The binder covered a face of the bacterial transcriptional repressor ArsR formed by a helix, the neighbouring strands and parts of the nearby helices and loops. This surface mixed small hydrophobic side chains with exposed arginines and aspartates. The binder was a nanobody, numbered here sequentially along its chain, as is the target. All structures and binding effects below were computed, and none was measured.

Target sequence: MDKNNALTAFSALSQETRLDVFRLLVKAGETGMSAGDIGDTLGVRQNTMSANLAILARSGLIRSKREGRSIRYLADMDGMRGLLAFLMEDCCGGQPELCQPVINELACVC

Starting nanobody: EVQLQASGGGFVQPGGSLRLSCAASGSTDNIVSIGWFRQAPGKEREFVSAILLGINSYSYYADSVKGRFTISRDNSKNTVYLQMNSLRAEDTATYYCAPDSEEADEDDDDYWGQGTQVTVSS

Predicted complex (target, then binder):
Amino acid sequence: MDKNNALTAFSALSQETRLDVFRLLVKAGETGMSAGDIGDTLGVRQNTMSANLAILARSGLIRSKREGRSIRYLADMDGMRGLLAFLMEDCCGGQPELCQPVINELACVC
Amino acid sequence: EVQLQASGGGFVQPGGSLRLSCAASGSTDNIVSIGWFRQAPGKEREFVSAILLGINSYSYYADSVKGRFTISRDNSKNTVYLQMNSLRAEDTATYYCAPDSEEADEDDDDYWGQGTQVTVSS
Repeated sequence: MDKNNALTAFSALSQETRLDVFRLLVKAGETGMSAGDIGDTLGVRQNTMSANLAILARSGLIRSKREGRSIRYLADMDGMRGLLAFLMEDCCGGQPELCQPVINELACVC
Repeated sequence: EVQLQASGGGFVQPGGSLRLSCAASGSTDNIVSIGWFRQAPGKEREFVSAILLGINSYSYYADSVKGRFTISRDNSKNTVYLQMNSLRAEDTATYYCAPDSEEADEDDDDYWGQGTQVTVSS
């Protein structure tokens, strides 16, 4: 992911509804959610939801997949990985101990 | 408001190729993905392929066309293409391009447009 794509991703997340959508889809995992279910969960109208989903998809932060007649939206983990990798690139300056607390926070706690 | 126009259909022999075009007029800002659909006489309209309009190009294909059809896009022309190779008689249908949405009404002629006829025959 380059700087311009990273800026686009941050711009997409820099709005309350889109941030809520993204975090909801992260929780939904590979199952994803329909646009209707996302809107119902967040109290957002469907015409507004479509615009928000399109902005997030264009930024590379979410994607859709078709399951029969159903369209499900998912967090795009390749997009998220690219954004995090861009931010963390050279962040350690050769000192892995500076990055380790961030990496530990991102790890799944089981 | 966006309008999607399918074109590029025609007659072709089995094993032949065609490239369909889906030109968008207006803004696609509210569209996550564009899909290709087809309808043979007496059959229901069926999904063929879709492409995500984001910075990452994700594509999805019906099993019946995998390996033979390729969907692509050209952002500079605001156009989505369906390259159809190794065509068979069962690919004969009217092809439509439209937003790929669960909310599509099968009776909404403005949503589907006129389509473009593909005929695969000896």

Initially, CDR1 lay against the target helix bearing Ala54 and Arg58, CDR2 reached target Asn5, Arg63 and Asp76, and CDR3 met target Arg66, Ser70 and Ile71. Each candidate was compared with the parent sequence, the best design up to that point. Replacements were always in the binder.

## Candidate 1

Valine was put in place of Ile31 (CDR1), tryptophan in place of Tyr58 (CDR2) and lysine in place of Glu102 (CDR3). The original residues hydrogen-bonded, respectively, to target Arg58, Asp76, and both Ser70 and Ile71. Predicted affinity fell sharply, and no reliable complex emerged. Charge reversal near an arginine-rich strand was one possible cause.

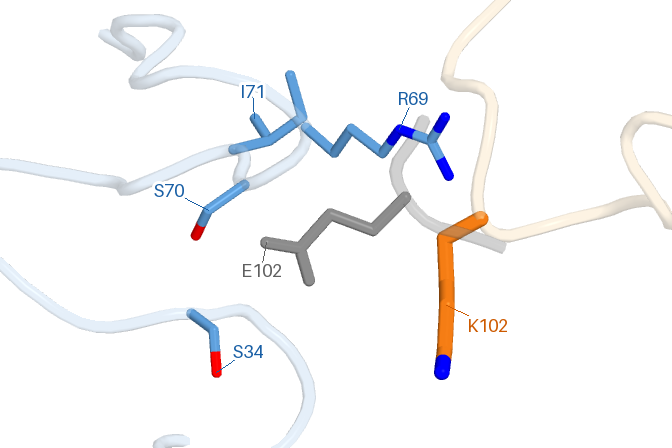
Lysine in place of Glu102, overlaid on the parent pose near target Arg69, Ser70 and Ile71, with the old side chain gray, the new one orange and target residues blue. Throughout, dashed lines are the polar contacts of just the one model drawn; the discussion ignores those that don't recur across predictions.

## Candidate 2

CDR3 received leucine in place of Ser101, aspartate in place of Glu102 and tyrosine in place of Glu103. Glu102 bonded to target Ser70 and Ile71, while its neighbours only grazed target Ile71 and Gln46. The candidate scored far below the parent sequence. Its placement was too uncertain to show which replacement was responsible.

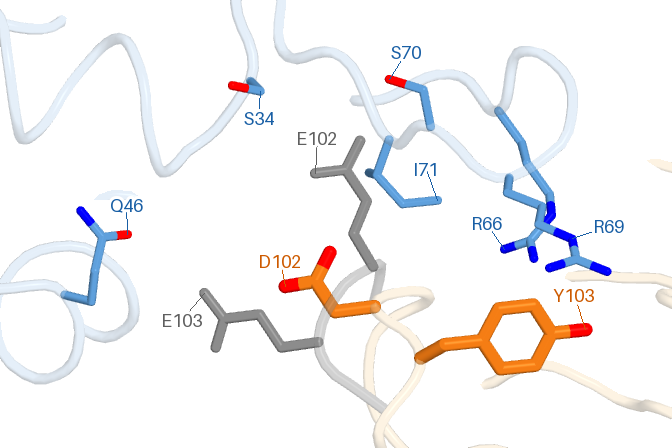
Aspartate in place of Glu102 and tyrosine in place of Glu103, overlaid on the parent pose near target Gln46, Ser70 and Ile71.

## Candidate 3

Aspartate in place of Glu102 and tyrosine in place of Glu103 were now combined with asparagine in place of Leu52, a CDR2 residue resting on target Arg63. The predicted effect was positive, and all three were carried forward.

Asn52 hydrogen-bonded to both the backbone and side chain of target Ser64, suggesting that an amide suited this exposed strand. Asp102 lost the bond to target Ser70 but kept that to the Ile71 backbone, and Tyr103 leaned on target Gln46. The contrast with candidate 2 pointed to a benefit from Asn52, a penalty from Leu101, or both.

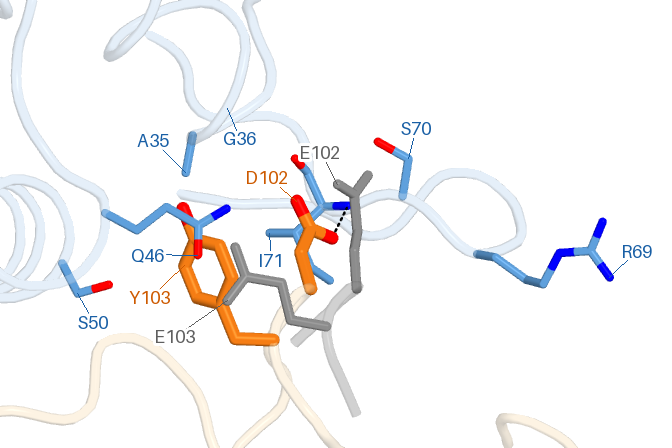
Aspartate in place of Glu102 and tyrosine in place of Glu103, with target Gln46, Ser70 and Ile71.

## Candidate 4

This candidate had asparagine in place of Val32 (CDR1), glutamate in place of Asp102 and glycine in place of Tyr103. Val32 sat against target Ala54, Ala57 and Tyr73, while the CDR3 pair touched target Ser70, Ile71 and Gln46. The set was predicted to be deleterious.

Asn32 hydrogen-bonded to target Tyr73 but left both alanines, and the Gln46 contact disappeared. Although Glu102 recovered its bond to target Ser70, the added polar contacts apparently did not repay the lost packing.

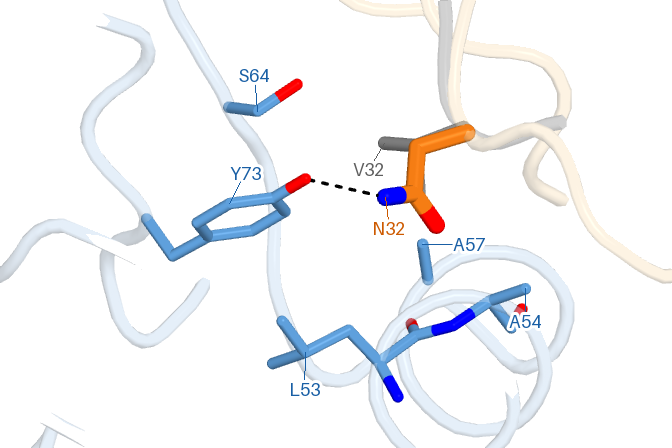
Asparagine in place of Val32, with target Ala54, Ala57 and Tyr73.

## Candidate 5

The replacements were leucine in place of Ile31, arginine in place of Tyr58 and threonine in place of Ser101. Tyr58 contacted target Arg63 and hydrogen-bonded to Asp76; the other two made only glancing contacts. The predicted effect was neutral, and the parent sequence was kept.

The new arginine formed salt bridges with target Asp76 and Asp78 but lay close to target Arg63, so attraction and repulsion may have cancelled. Thr101 made a backbone hydrogen bond to target Arg66.

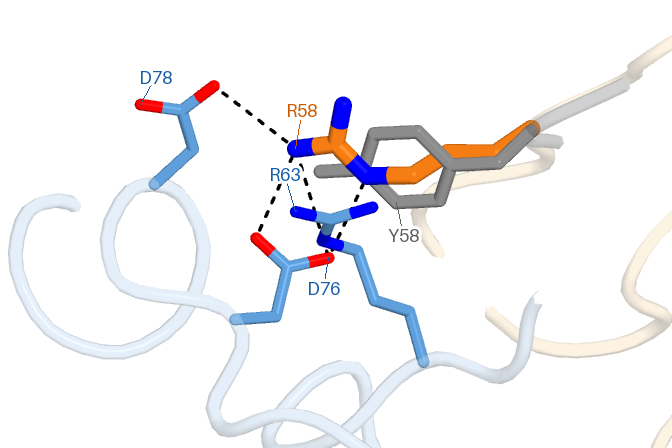
Arginine in place of Tyr58, with target Arg63, Asp76 and Asp78.

## Candidate 6

Leucine in place of Ile31 and asparagine in place of Ser101 again altered lightly engaged positions. They accompanied lysine in place of Ile55 (CDR2), which lay against target Asn5 and Ser59. The candidate scored about level with the parent sequence. Lys55 kept both contacts and added target Gly60, its long aliphatic stem probably standing in for isoleucine.

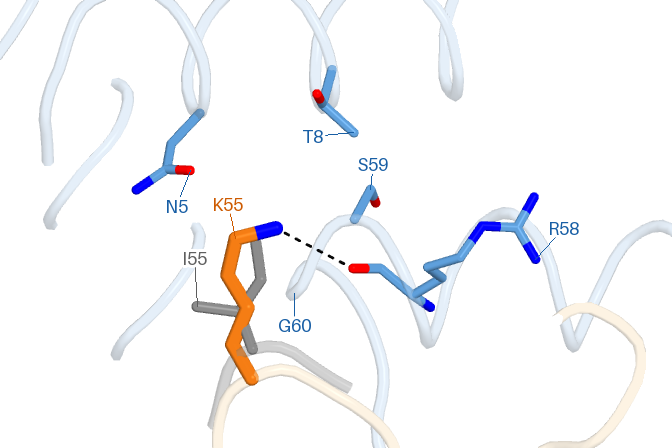
Lysine in place of Ile55, with target Asn5, Ser59 and Gly60.

## Candidate 7

Glutamine in place of Ser33 (CDR1), which skimmed target Ser64, was joined by asparagine in place of Ile55 and arginine in place of Tyr58. The latter positions faced target Asn5 and Ser59, and Arg63 and Asp76, respectively. Predicted affinity fell steeply, with no dependable pose. Because the arginine had been tolerated in candidate 5, suspicion rested mainly on the other two replacements.

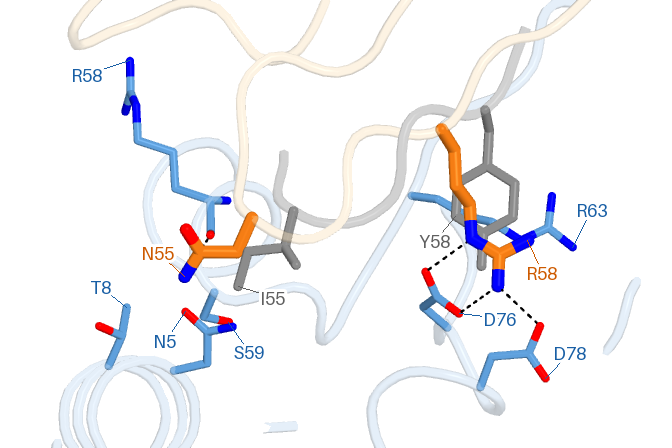
Asparagine in place of Ile55 and arginine in place of Tyr58, with target Asn5, Ser59, Arg63 and Asp76.

## Candidate 8

Serine was introduced in place of Asn30 (CDR1), isoleucine in place of Val32 and histidine in place of Tyr58. Asn30 brushed target Ala54, Val32 met Ala54, Ala57 and Tyr73, and Tyr58 bonded to Asp76. The candidate scored above the parent sequence and succeeded it.

Ile32 additionally reached target Leu53, so its extra carbon plausibly filled the hydrophobic patch better, although its effect was not isolated. His58 preserved the tyrosine's contacts, Ser30 remained peripheral, and Ser101 gained a backbone hydrogen bond to target Arg66.

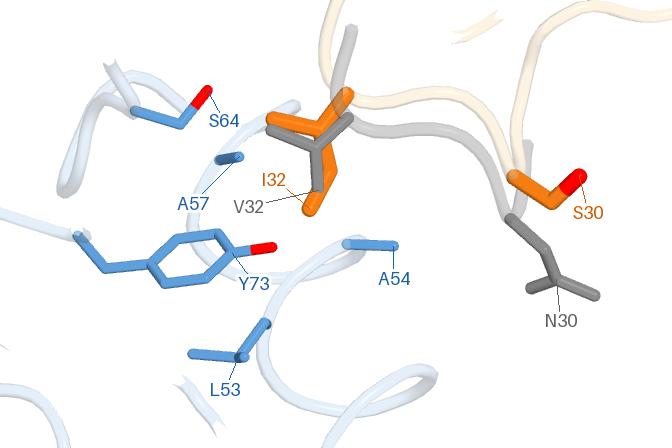
Isoleucine in place of Val32 and serine in place of Asn30, with target Leu53, Ala54, Ala57 and Tyr73.

## Candidate 9

This design carried glutamate in place of Asp29 (CDR1), arginine in place of Ile55 and leucine in place of Tyr103. Asp29 lightly touched target Ala54 and Arg58, Ile55 covered Asn5, Ser59 and Gly60, and Tyr103 now hydrogen-bonded to Gln46. Predicted affinity was essentially unchanged, so the parent sequence stayed.

Arg55 retained target Asn5 and bonded to the Ser59 backbone. Leu103 made no lasting contact, suggesting that the Gln46 bond was dispensable or was compensated.

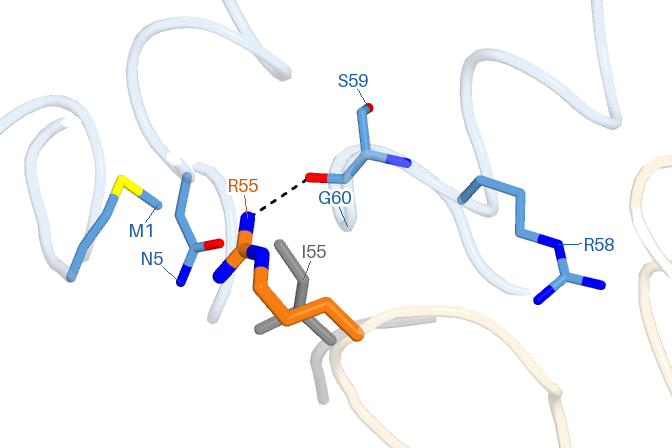
Arginine in place of Ile55, with target Asn5, Ser59 and Gly60.

## Candidate 10

Phenylalanine in place of Ile32, at the hydrophobic patch around target Ala57, was tested with lysine in place of Ile55, beside target Asn5, and methionine in place of Tyr103, the partner of target Gln46. The predicted effect was strongly negative, and the binder could not be placed reliably. Positions 55 and 103 had tolerated similar changes, making an oversized ring at 32 the likeliest cause.

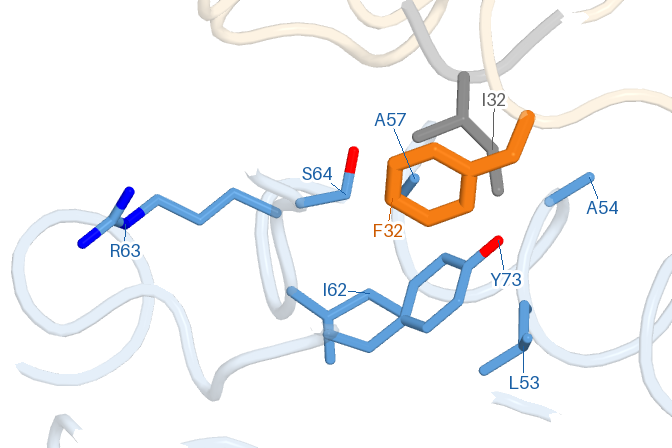
Phenylalanine in place of Ile32, with target Leu53, Ala54, Ala57 and Tyr73.

## Candidate 11

Leucine was put in place of each of Ile32, Ser33 and Ser101. These had, in turn, filled the hydrophobic patch, grazed target Ser64 and bonded through the backbone to target Arg66. The combination was predicted to be highly deleterious, and no convincing complex formed. Altered branching at 32 or crowding at either serine could have been responsible.

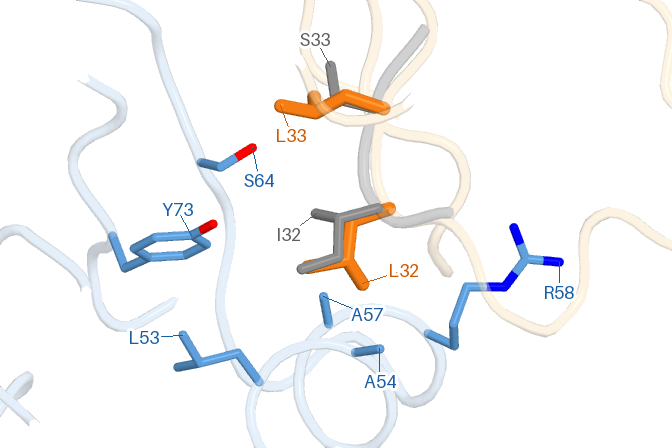
Leucine in place of Ile32 and Ser33, overlaid on the parent pose near target Ala57, Ser64 and Tyr73.

## Candidate 12

Threonine in place of Ser33, beside target Ser64, came with arginine in place of Ser101, at target Arg66, and proline in place of Glu106, a CDR3 residue without a stable partner. The candidate scored far below the parent sequence.

Thr33 gained a hydrogen bond to target Ser64 and Arg101 kept the backbone bond, so the contacts did not explain the result. Charge repulsion or a loop distorted by proline remained possible.

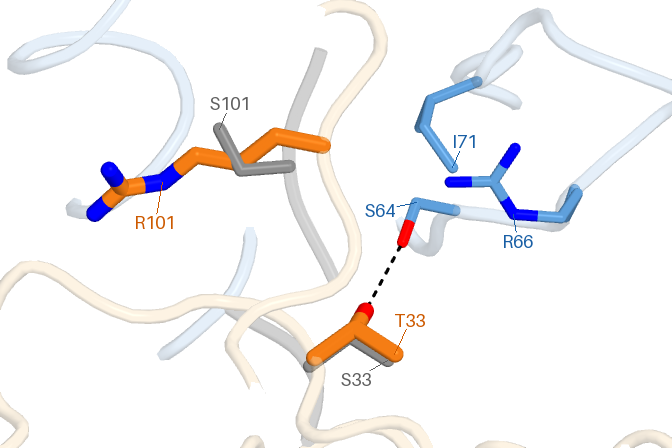
Arginine in place of Ser101 and threonine in place of Ser33, with target Ser64, Arg66 and Ile71.

## Candidate 13

CDR3 received phenylalanine in place of Asp100, glycine in place of Ser101 and tryptophan in place of Tyr103. Asp100 formed a salt bridge with target Arg66, Ser101 bonded to the same arginine, and Tyr103 to target Gln46. Predicted affinity fell markedly, leaving no trustworthy pose. Removing the arginine's charge partner was a plausible contributor.

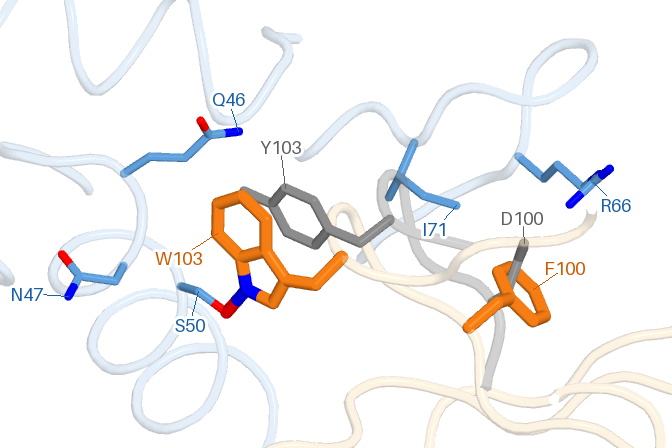
Phenylalanine in place of Asp100 and tryptophan in place of Tyr103, with target Gln46, Arg66 and Ile71.

## Candidate 14

The changes were leucine in place of Ser30, near target Ala54; isoleucine in place of Asn56 (CDR2), which hydrogen-bonded to target Asp76; and aspartate in place of the unengaged Glu106. They were predicted to be neutral and were not retained.

Ile56 traded the hydrogen bond for contact with target Asp78, while binder Ile55 gained a backbone bond to target Arg58, perhaps in compensation. Leu30 still only brushed target Ala54.

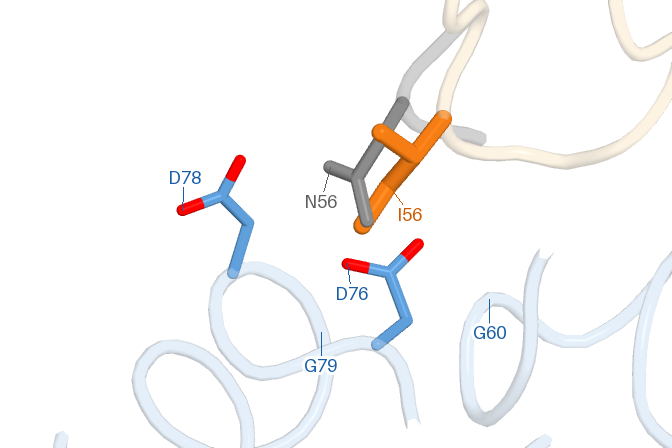
Isoleucine in place of Asn56, with target Asp76 and Asp78.

## Candidate 15

CDR2 was given aspartate in place of both Leu53 and Gly54, and arginine in place of Asn56. Leu53 made a backbone bond to target Arg58, Gly54 skirted Ala57 and Arg58, and Asn56 bonded to Asp76. The predicted effect was severely negative, with no settled binding mode. Despite the seemingly complementary charges, the loop may have needed glycine's small size or flexibility.

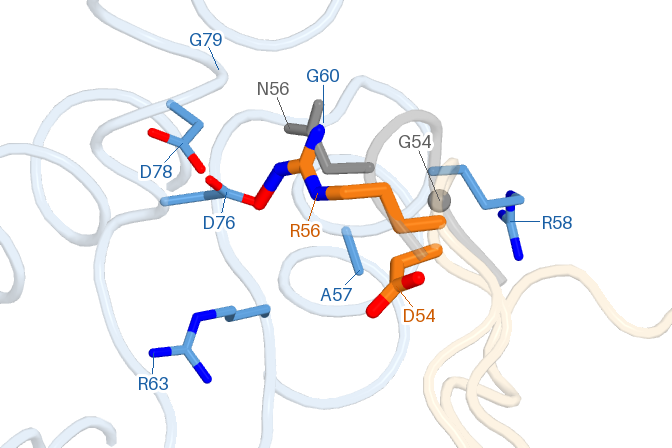
Arginine in place of Asn56 and aspartate in place of Gly54, with target Ala57, Arg58, Asp76 and Asp78.

## Candidate 16

Leucine in place of Ile31, whose backbone bonded to target Arg58, accompanied tyrosine in place of Ser33, near target Ser64, and asparagine in place of Asp100, the charge partner of target Arg66. The candidate scored far below the parent sequence and could not be positioned with confidence. Leu31 had been tolerated twice, implicating bulk at 33, lost charge at 100, or both.

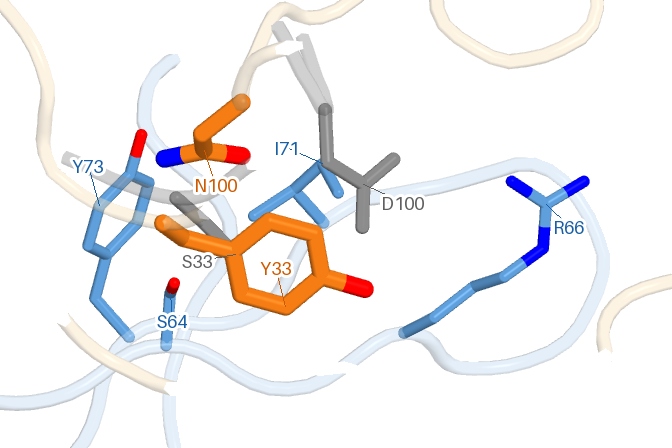
Asparagine in place of Asp100 and tyrosine in place of Ser33, with target Ser64, Arg66 and Tyr73.

## Candidate 17

Methionine was put in place of Ser30, phenylalanine in place of Leu53 and aspartate in place of Glu106. Ser30 grazed target Ala54, Leu53 bonded through its backbone to target Arg58, and Glu106 had no steady partner. Predicted affinity rose, and this became the parent sequence.

Met30 lay across target Ala51 and Ala54, extending the hydrophobic coverage. Phe53 rested against target Arg58, a favorable pairing of aromatic ring and cation. Binder Phe37 also met target Arg66, and binder Arg73 no longer lay near the like-charged target Arg58. Asp106 remained unengaged, so the other two replacements probably supplied the gain.

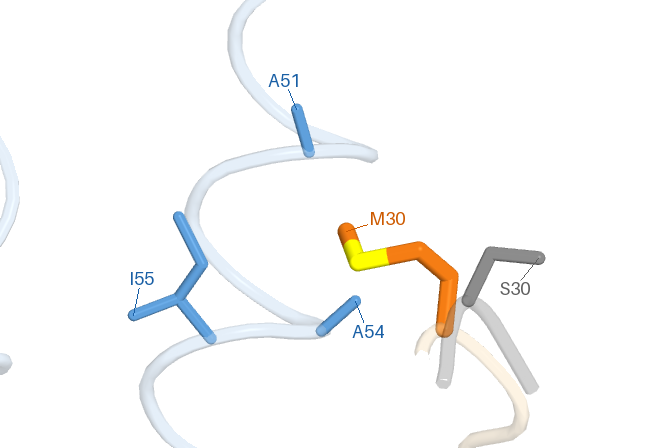
Methionine in place of Ser30, with target Ala51, Ala54 and Ile55.

## Candidate 18

Lysine in place of Ser33, tyrosine in place of Asn56 and asparagine in place of Asp100 altered the residues facing target Ser64, Asp76 and Arg66, respectively. The set was predicted to be strongly deleterious and yielded no credible pose. As in candidate 16, enlarging position 33 and neutralizing position 100 were both plausible causes.

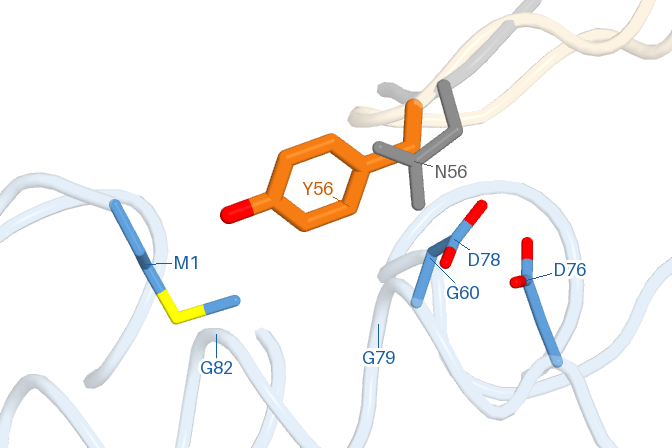
Tyrosine in place of Asn56, with target Asp76, Asp78 and Gly79.

## Candidate 19

This candidate had serine in place of Thr28 (CDR1), leucine in place of Phe53 and glycine in place of Asp100. Thr28 brushed target Arg58, Phe53 lay against it, and Asp100 paired with target Arg66. Predicted affinity fell substantially.

Neither Leu53 nor Gly100 held a steady contact, and the bonds from Asn52 to the target Ser64 side chain and from Ser101 to target Arg66 vanished. A new salt bridge between Asp106 and target Arg69 evidently could not offset these losses.

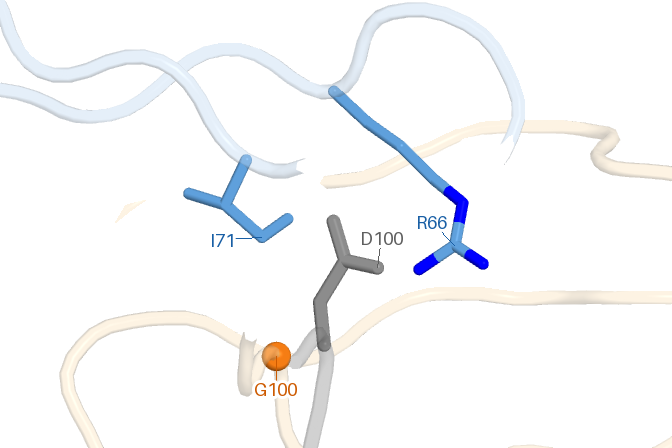
Glycine in place of Asp100, with target Arg66 and Ile71.

## Overall result and target preferences

Candidate 17 was the best design, combining the replacements of candidates 3, 8 and 17. It scored far above the starting nanobody, with a moderately confident predicted interface.

Final sequence: EVQLQASGGGFVQPGGSLRLSCAASGSTDMIISIGWFRQAPGKEREFVSAINFGINSHSYYADSVKGRFTISRDNSKNTVYLQMNSLRAEDTATYYCAPDSDYADDDDDDYWGQGTQVTVSS

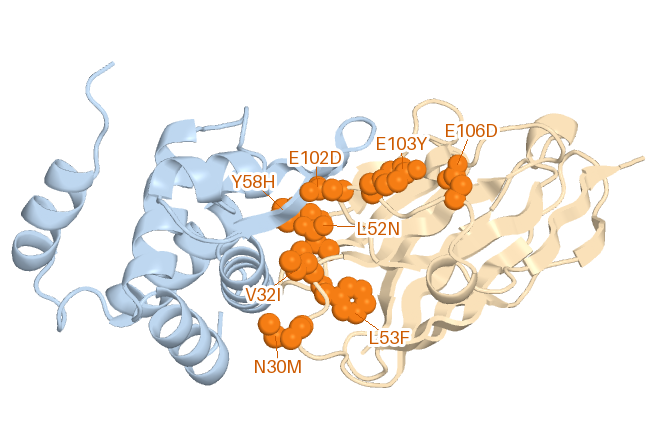
The final complex, with the target pale blue, the binder pale orange and side chains differing from the start as orange spheres.

The predictions favored hydrophobic coverage of the target helix: isoleucine at binder position 32 against Leu53, Ala54, Ala57 and Tyr73, and methionine at 30 over Ala51 and Ala54. Target Arg58 was best served by an aromatic ring at 53 and backbone bonds from 29 and 31.

Along the strands and adjoining loop, they favored polar partners: asparagine at 52 for target Ser64, histidine at 58 and asparagine at 56 for Asp76, and an acidic residue at 102 beside Ile71. Target Arg66 was held by binder Asp100, the Ser101 backbone and framework Phe37 and Phe47, while framework Tyr60 bonded to target Arg63 and Ser64.

Every candidate that enlarged Ser33 or removed the charge of Asp100 scored far below its parent. The predictions also disfavored asparagine, leucine or phenylalanine at 32, leucine or arginine at 101, and aspartates at 53 and 54, whereas positions 55 and 103 tolerated some variety. Because replacements always came in groups, these preferences remained inferences.